Reading the interface of a minibinder for a MerR family regulator

The target is a MerR family transcriptional regulator from Syntrophobacteraceae, possibly a single domain of it: MIRLRRTSRLEAYLDVYDVAAETGVHPEFIRRLVRLGLLDPVEAREDERLLFEVSAVPLVRKIIRLRRDLGLNYAGIGVVLELMERIESLEAKIRELEGDLFE

The starting design is a 70-residue minibinder: DRLERARAALRLARALLDEMERIAERQRRERERGGERERREAERRDQRAVAIFIIILIELVKYIPNFLSQ

Backbone model:
Amino acid sequence: MIRLRRTSRLEAYLDVYDVAAETGVHPEFIRRLVRLGLLDPVEAREDERLLFEVSAVPLVRKIIRLRRDLGLNYAGIGVVLELMERIESLEAKIRELEGDLFE
Amino acid sequence: DRLERARAALRLARALLDEMERIAERQRRERERGGERERREAERRDQRAVAIFIIILIELVKYIPNFLSQ
């Protein structure tokens, strides 16, 4: 498996321990998020190891913040994350429609 | 007109998300300050508001595409 090179600018992927270290949680918490469907690993290869893009780090931090600061359970966190994504998509769609009408 | 209704509904949805973020920040600050009894009362009020905002957001997100497609 490809790992970090001499710098982290062009990283390949992070394993469970890397994500846990970057977010300050136990690796089992990361595995739990995957089982709950809140965090998606990169498409597994035949060895079935859990690998993540670097973007998993800010997502896990957001999940921790929603849990800690809003007191949501994991189902509620999932709903809010989906709503955030959908709202962003609709905002982008409206900007596209406005651009098409006025160019 | 359907575009304007979609924009208005989406603006409301964004405003509700922003208000939930402000509640989260207030809860974080109050957790750091103390005042256990007053903090618990504020938490219950804030949790009710967050639940109401989520319910409203679900309805808005469900219906905004209808304005855009018709």

The site runs from R65 to L101 of the target and is helical apart from a loop at G71 and L72. It mixes hydrophobic side chains with charged ones. Every structure and outcome here is computed, and none is measured. Each step is compared with the working design, the best so far.

Step 1. A24, in the binder's first helix, has no assignable contacts because the starting design has no reliable pose. If A24M were adopted, would it be worth keeping for binding?

Result: Yes, predicted binding improves greatly, and A24M enters the working design. M24 lies against target R65, L66, D69 and L70. Its long, flexible, nonpolar side chain probably anchors the binder on leucines that alanine is too short to reach.

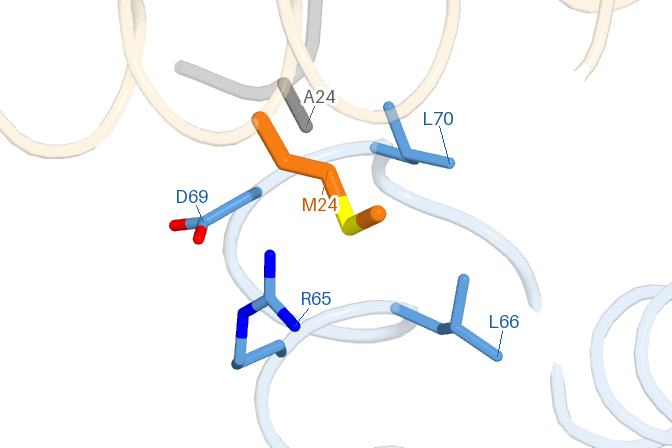
A24M beside target R65, L66, D69 and L70, with the old side chain gray, the new one orange and target residues blue. These views use one predicted model apiece and draw its polar contacts as dashes; the discussion ignores those that don't recur across predictions.

Step 2. Binder E21 forms a salt bridge with target R65. In the second helix, L57 touches target L83, and V61 touches L83, R86 and I87. Does E21F/L57I/V61E strengthen binding?

Result: No, predicted binding gets far weaker, and the replacements are dropped. The model cannot place this variant with confidence. Losing a salt bridge, reshaping a packed side chain and putting charge against hydrophobic residues could each contribute, but their effects cannot be separated.

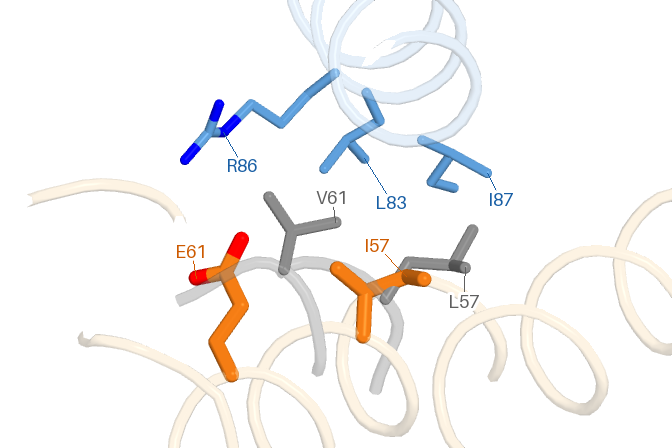
V61E and L57I, overlaid on the working design's pose, with target L83, R86 and I87.

Step 3. Binder I23, in the first helix, rests on target L70. Would I23L be a gain or a loss?

Result: A large predicted loss, so I23 stays. No dependable pose remains. The two side chains differ only in branching, which suggests that shape matters here as well as hydrophobicity.

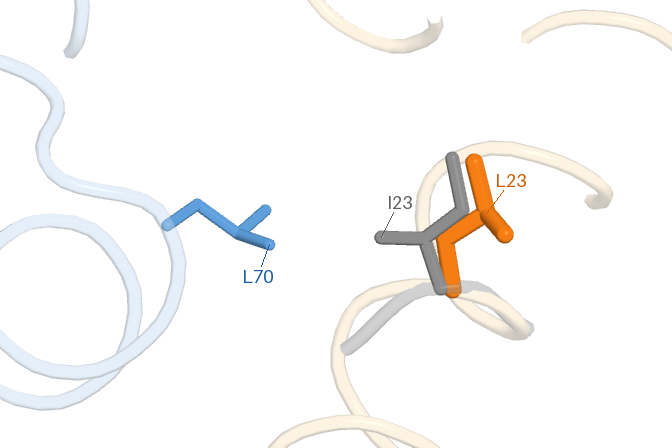
I23L with target L70.

Step 4. Binder P65, in the second helix, touches target L90. Any binding penalty from P65T?

Result: None; it is a predicted bonus and is carried forward. T65 hydrogen bonds to target R86. That bond may explain the gain, as may a more regular helix, since proline lacks the backbone hydrogen that helices use.

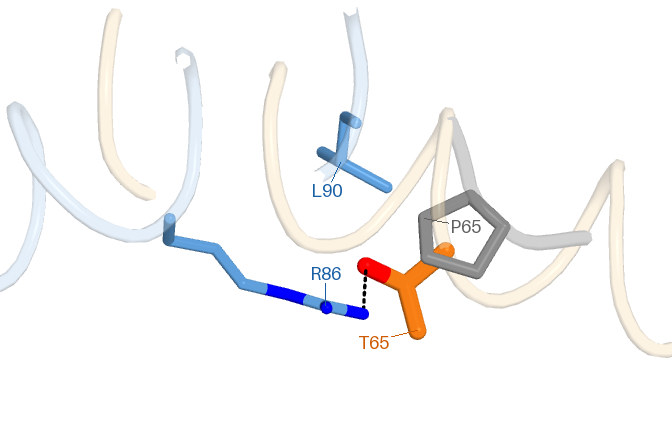
P65T with target R86 and L90.

Step 5. Binder Q47, in the second helix, only grazes target L70 and G71. What is the likely effect of Q47M?

Result: Likely a loss in binding, by the prediction, so Q47 stays. Methionine brushes the same residues just as lightly, and the contacts do not explain the decline.

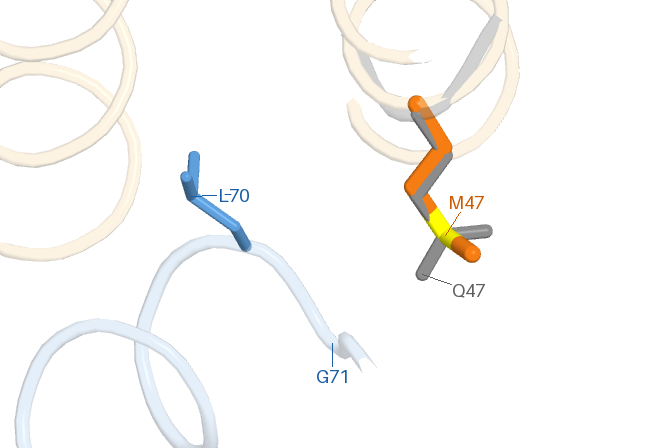
Q47M with target L70 and G71.

Step 6. Binder F67, in the second helix, makes no lasting contact with the target. If F67L were adopted, would it be worth keeping?

Result: Yes, modelled binding improves, and F67L joins the working design. L67 also stays off the target, but binder L3 now meets target I94 and L97. The smaller side chain may let the binder's helices settle differently, an indirect effect.

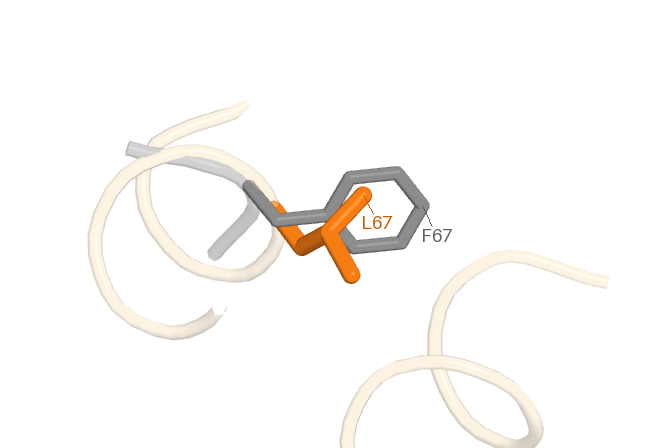
F67L, with no target residue near enough to draw.

Step 7. Binder A15, in the first helix, has no steady hold on the target. Does A15S strengthen binding?

Result: No, predicted binding stays about the same, and A15 is retained. Serine makes no steady contact either, so its hydroxyl presumably has little to offer the interface.

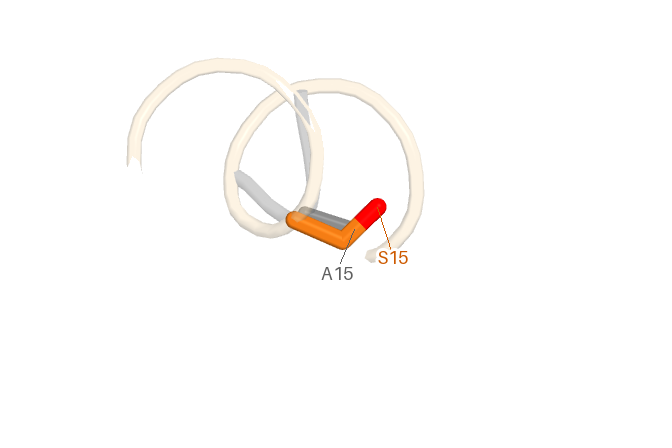
A15S, with no target residue within drawing range.

Step 8. Binder R33, later in the first helix, makes no consistent target contact. Would R33T be a gain or a loss?

Result: Neither one in the prediction, so R33 stays. T33 likewise finds no partner, which suggests that the charge at this position matters little to binding.

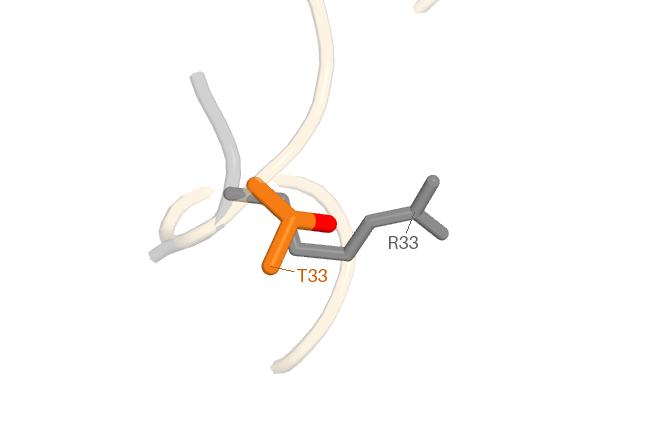
R33T, with no target residue close enough to show.

Step 9. Binder M24 sits against target R65, L66, D69 and L70. Any binding penalty from M24Y?

Result: Yes, a large predicted penalty, and M24 stays. Tyrosine touches R65 and D69 but loses both leucines, and binder R31 stops packing against target R68. A rigid ring apparently cannot follow methionine into the hydrophobic part of this patch.

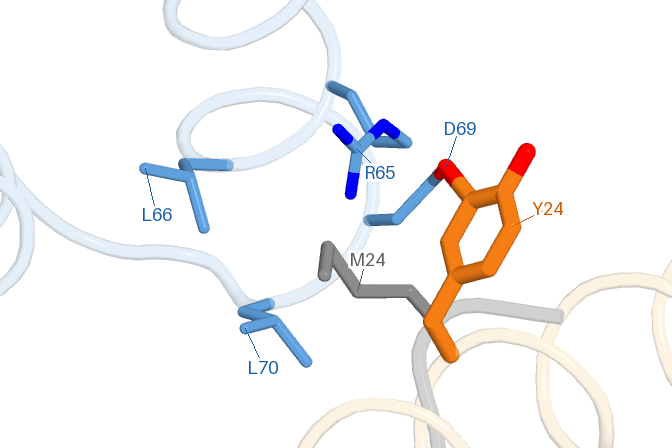
M24Y with target R65, L66, D69 and L70.

Step 10. Binder L10, in the first helix, lies against target L90, E91 and I94. What is the likely effect of L10H?

Result: Likely no real change in computed binding, so L10 stays. Histidine keeps those contacts, adds packing on I87, and hydrogen bonds to E91 and the I87 backbone. Binder R7 gains a salt bridge to target E91 and touches I94, while binder R14 loses its bridge to E91. Binder L3 trades target I94 for E98. These exchanges may roughly cancel.

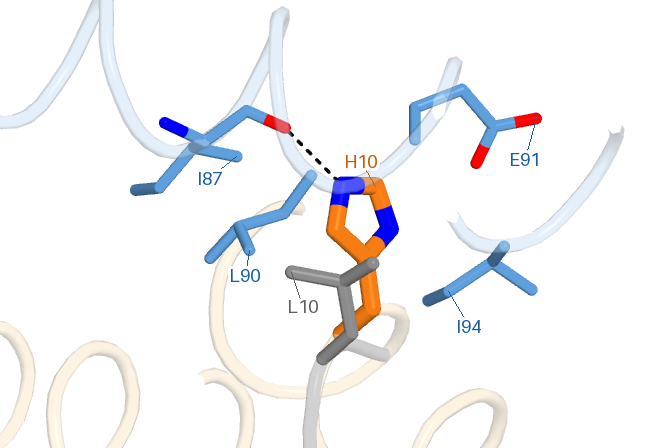
L10H with target I87, L90, E91 and I94.

Step 11. Binder L68, in the second helix, touches target K93 and I94. If L68V were adopted, would it be worth keeping?

Result: Not especially; predicted binding barely changes, and L68 stays. Valine keeps K93 and swaps I94 for L97, so one hydrophobic contact probably substitutes for another.

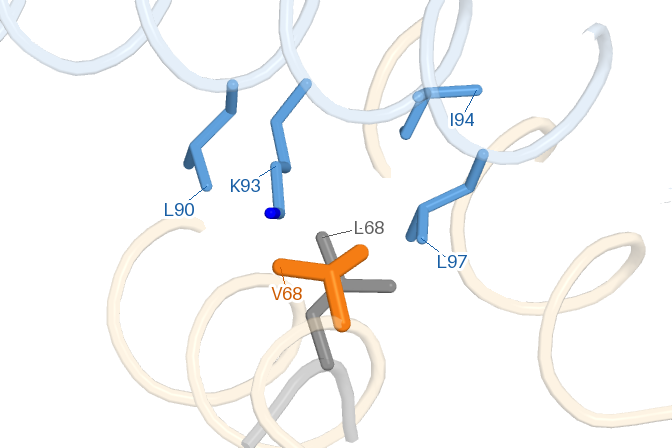
L68V with target L90, K93, I94 and L97.

Step 12. Binder M24 still covers target R65, L66, D69 and L70. Does M24R strengthen binding?

Result: No, modelled binding gets much weaker, and methionine remains. Arginine touches only D69. The salt bridge from binder E21 to target R65 disappears, as does the packing of binder R31 on target R68. Length alone seems insufficient, and a positive charge probably suits neither the leucines nor nearby R65.

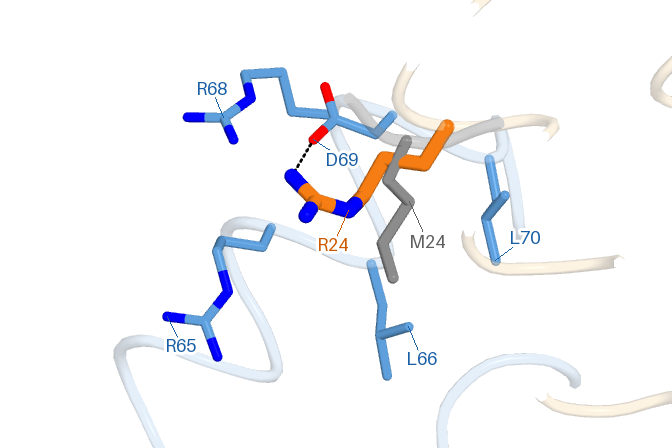
M24R with target R65, L66, R68, D69 and L70.

Step 13. Binder L10 contacts target L90, E91 and I94. Would L10K be a gain or a loss?

Result: A predicted loss, so it is discarded. Lysine touches E91 and I94 without forming a salt bridge and loses L90, while binder L3 leaves target I94. One possible cost is an unpaired charge beside hydrophobic target residues and near the binder's own R7 and R14.

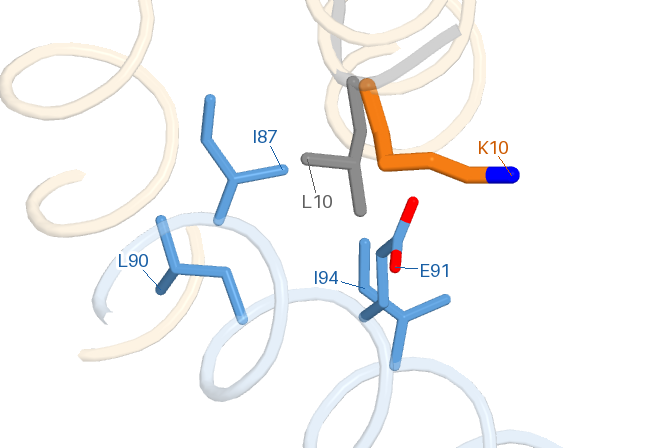
L10K with target I87, L90, E91 and I94.

Step 14. Binder D1, in the terminal loop, and A42, in the second helix, make no steady target contact, while L10 touches target L90, E91 and I94. Any binding penalty from D1S/L10A/A42S?

Result: None; the prediction is a bonus, and all three are kept. Neither serine engages the target, and A10 only skims E91 and I94. Binder A6 now meets target I94, and binder L3 shifts from I94 to E98. A small residue at 10 might let the helix sit closer, but no single replacement can be credited.

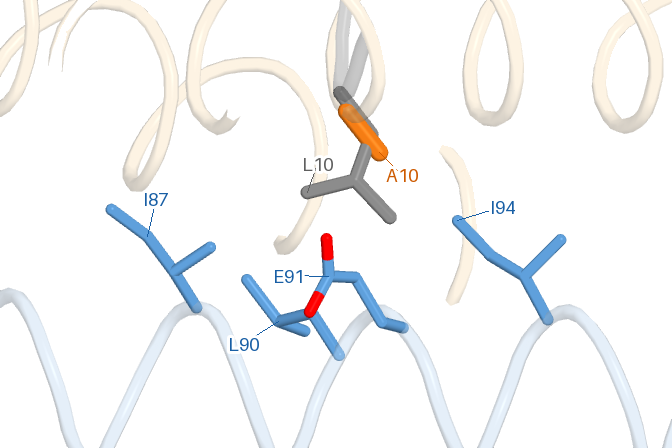
L10A with target I87, L90, E91 and I94.

Step 15. Binder L17, in the first helix, rests on target M84 and I87. What is the likely effect of L17N?

Result: Likely a large loss in computed binding, so L17 stays. Asparagine retains only M84. Binder M20 also loses target V80, L57 loses L83, and V61 loses I87. A polar amide in this hydrophobic stretch seems to loosen both binder helices from the target.

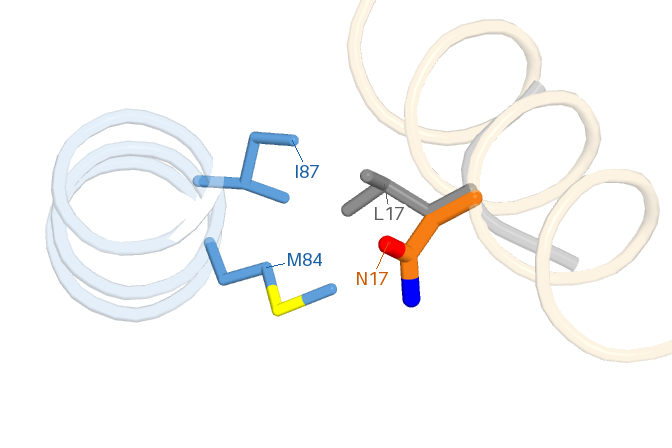
L17N with target M84 and I87.

Step 16. Binder A6 touches target I94, R7 forms a salt bridge with target E98, and L57 touches target L83. If A6E/R7L/L57V were adopted, would it be worth keeping?

Result: No, predicted binding declines sharply, and the set is dropped. The variant has no reliable pose. Charge beside I94, a lost salt bridge and a shorter side chain at L83 are all plausible causes, and none is isolated.

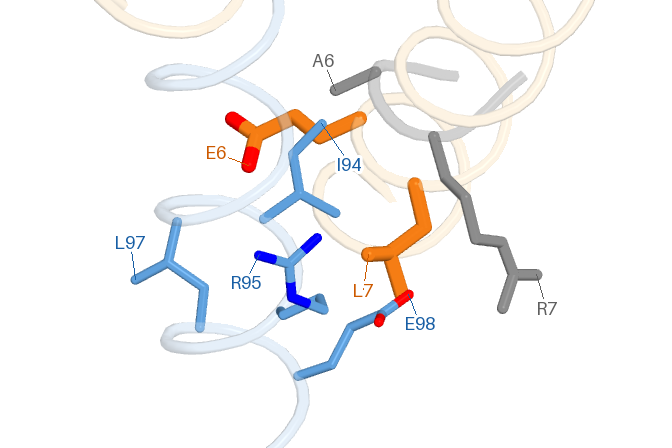
R7L and A6E, overlaid on the working design's pose, with target I94, R95, L97 and E98.

The best design overall comes from step 14 and carries D1S/L10A/A24M/A42S/P65T/F67L. It is predicted to bind far better than the start, with a confidently modelled interface.

Its sequence is: SRLERARAAARLARALLDEMERIMERQRRERERGGERERRESERRDQRAVAIFIIILIELVKYITNLLSQ

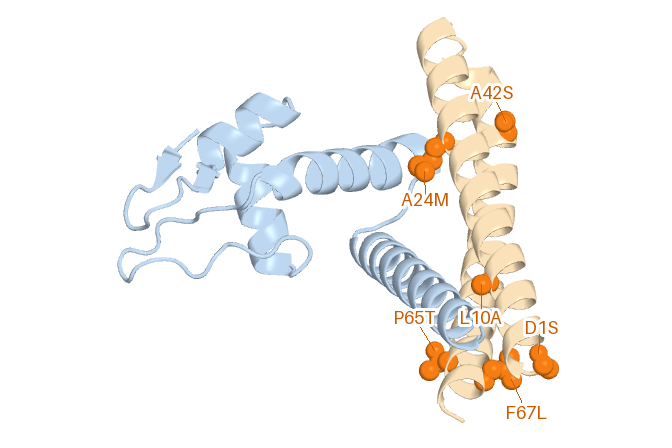
The whole final complex, with the target pale blue, the binder pale orange and side chains that differ from the start as orange spheres.

The predictions favor a binder that covers the target's hydrophobic residues with well-fitted nonpolar side chains. The clearest preferences are methionine at binder position 24, reaching target L66 and L70, isoleucine at 23 against L70, and leucine at 17 against M84 and I87. Binder M20 and I54 on target V80, L57 and I58 on L83, and V61 on I87 extend that surface, though none was tested alone.

Polar partners complete the modelled interface: binder R7 with target E98, R14 with E91, E21 with R65, R31 with D69, and T65 with R86. Threonine is favored over proline at binder 65, and leucine over phenylalanine at 67. Position 10 accepts leucine, histidine or, in combination, alanine, while 15, 33 and 68 tolerate the replacements tried.

The predictions argue against alanine, tyrosine or arginine at binder 24, leucine at 23, asparagine at 17, lysine at 10 and methionine at 47. Both combinations that alter L57 and remove a salt bridge also fare poorly, so those features are safest left intact.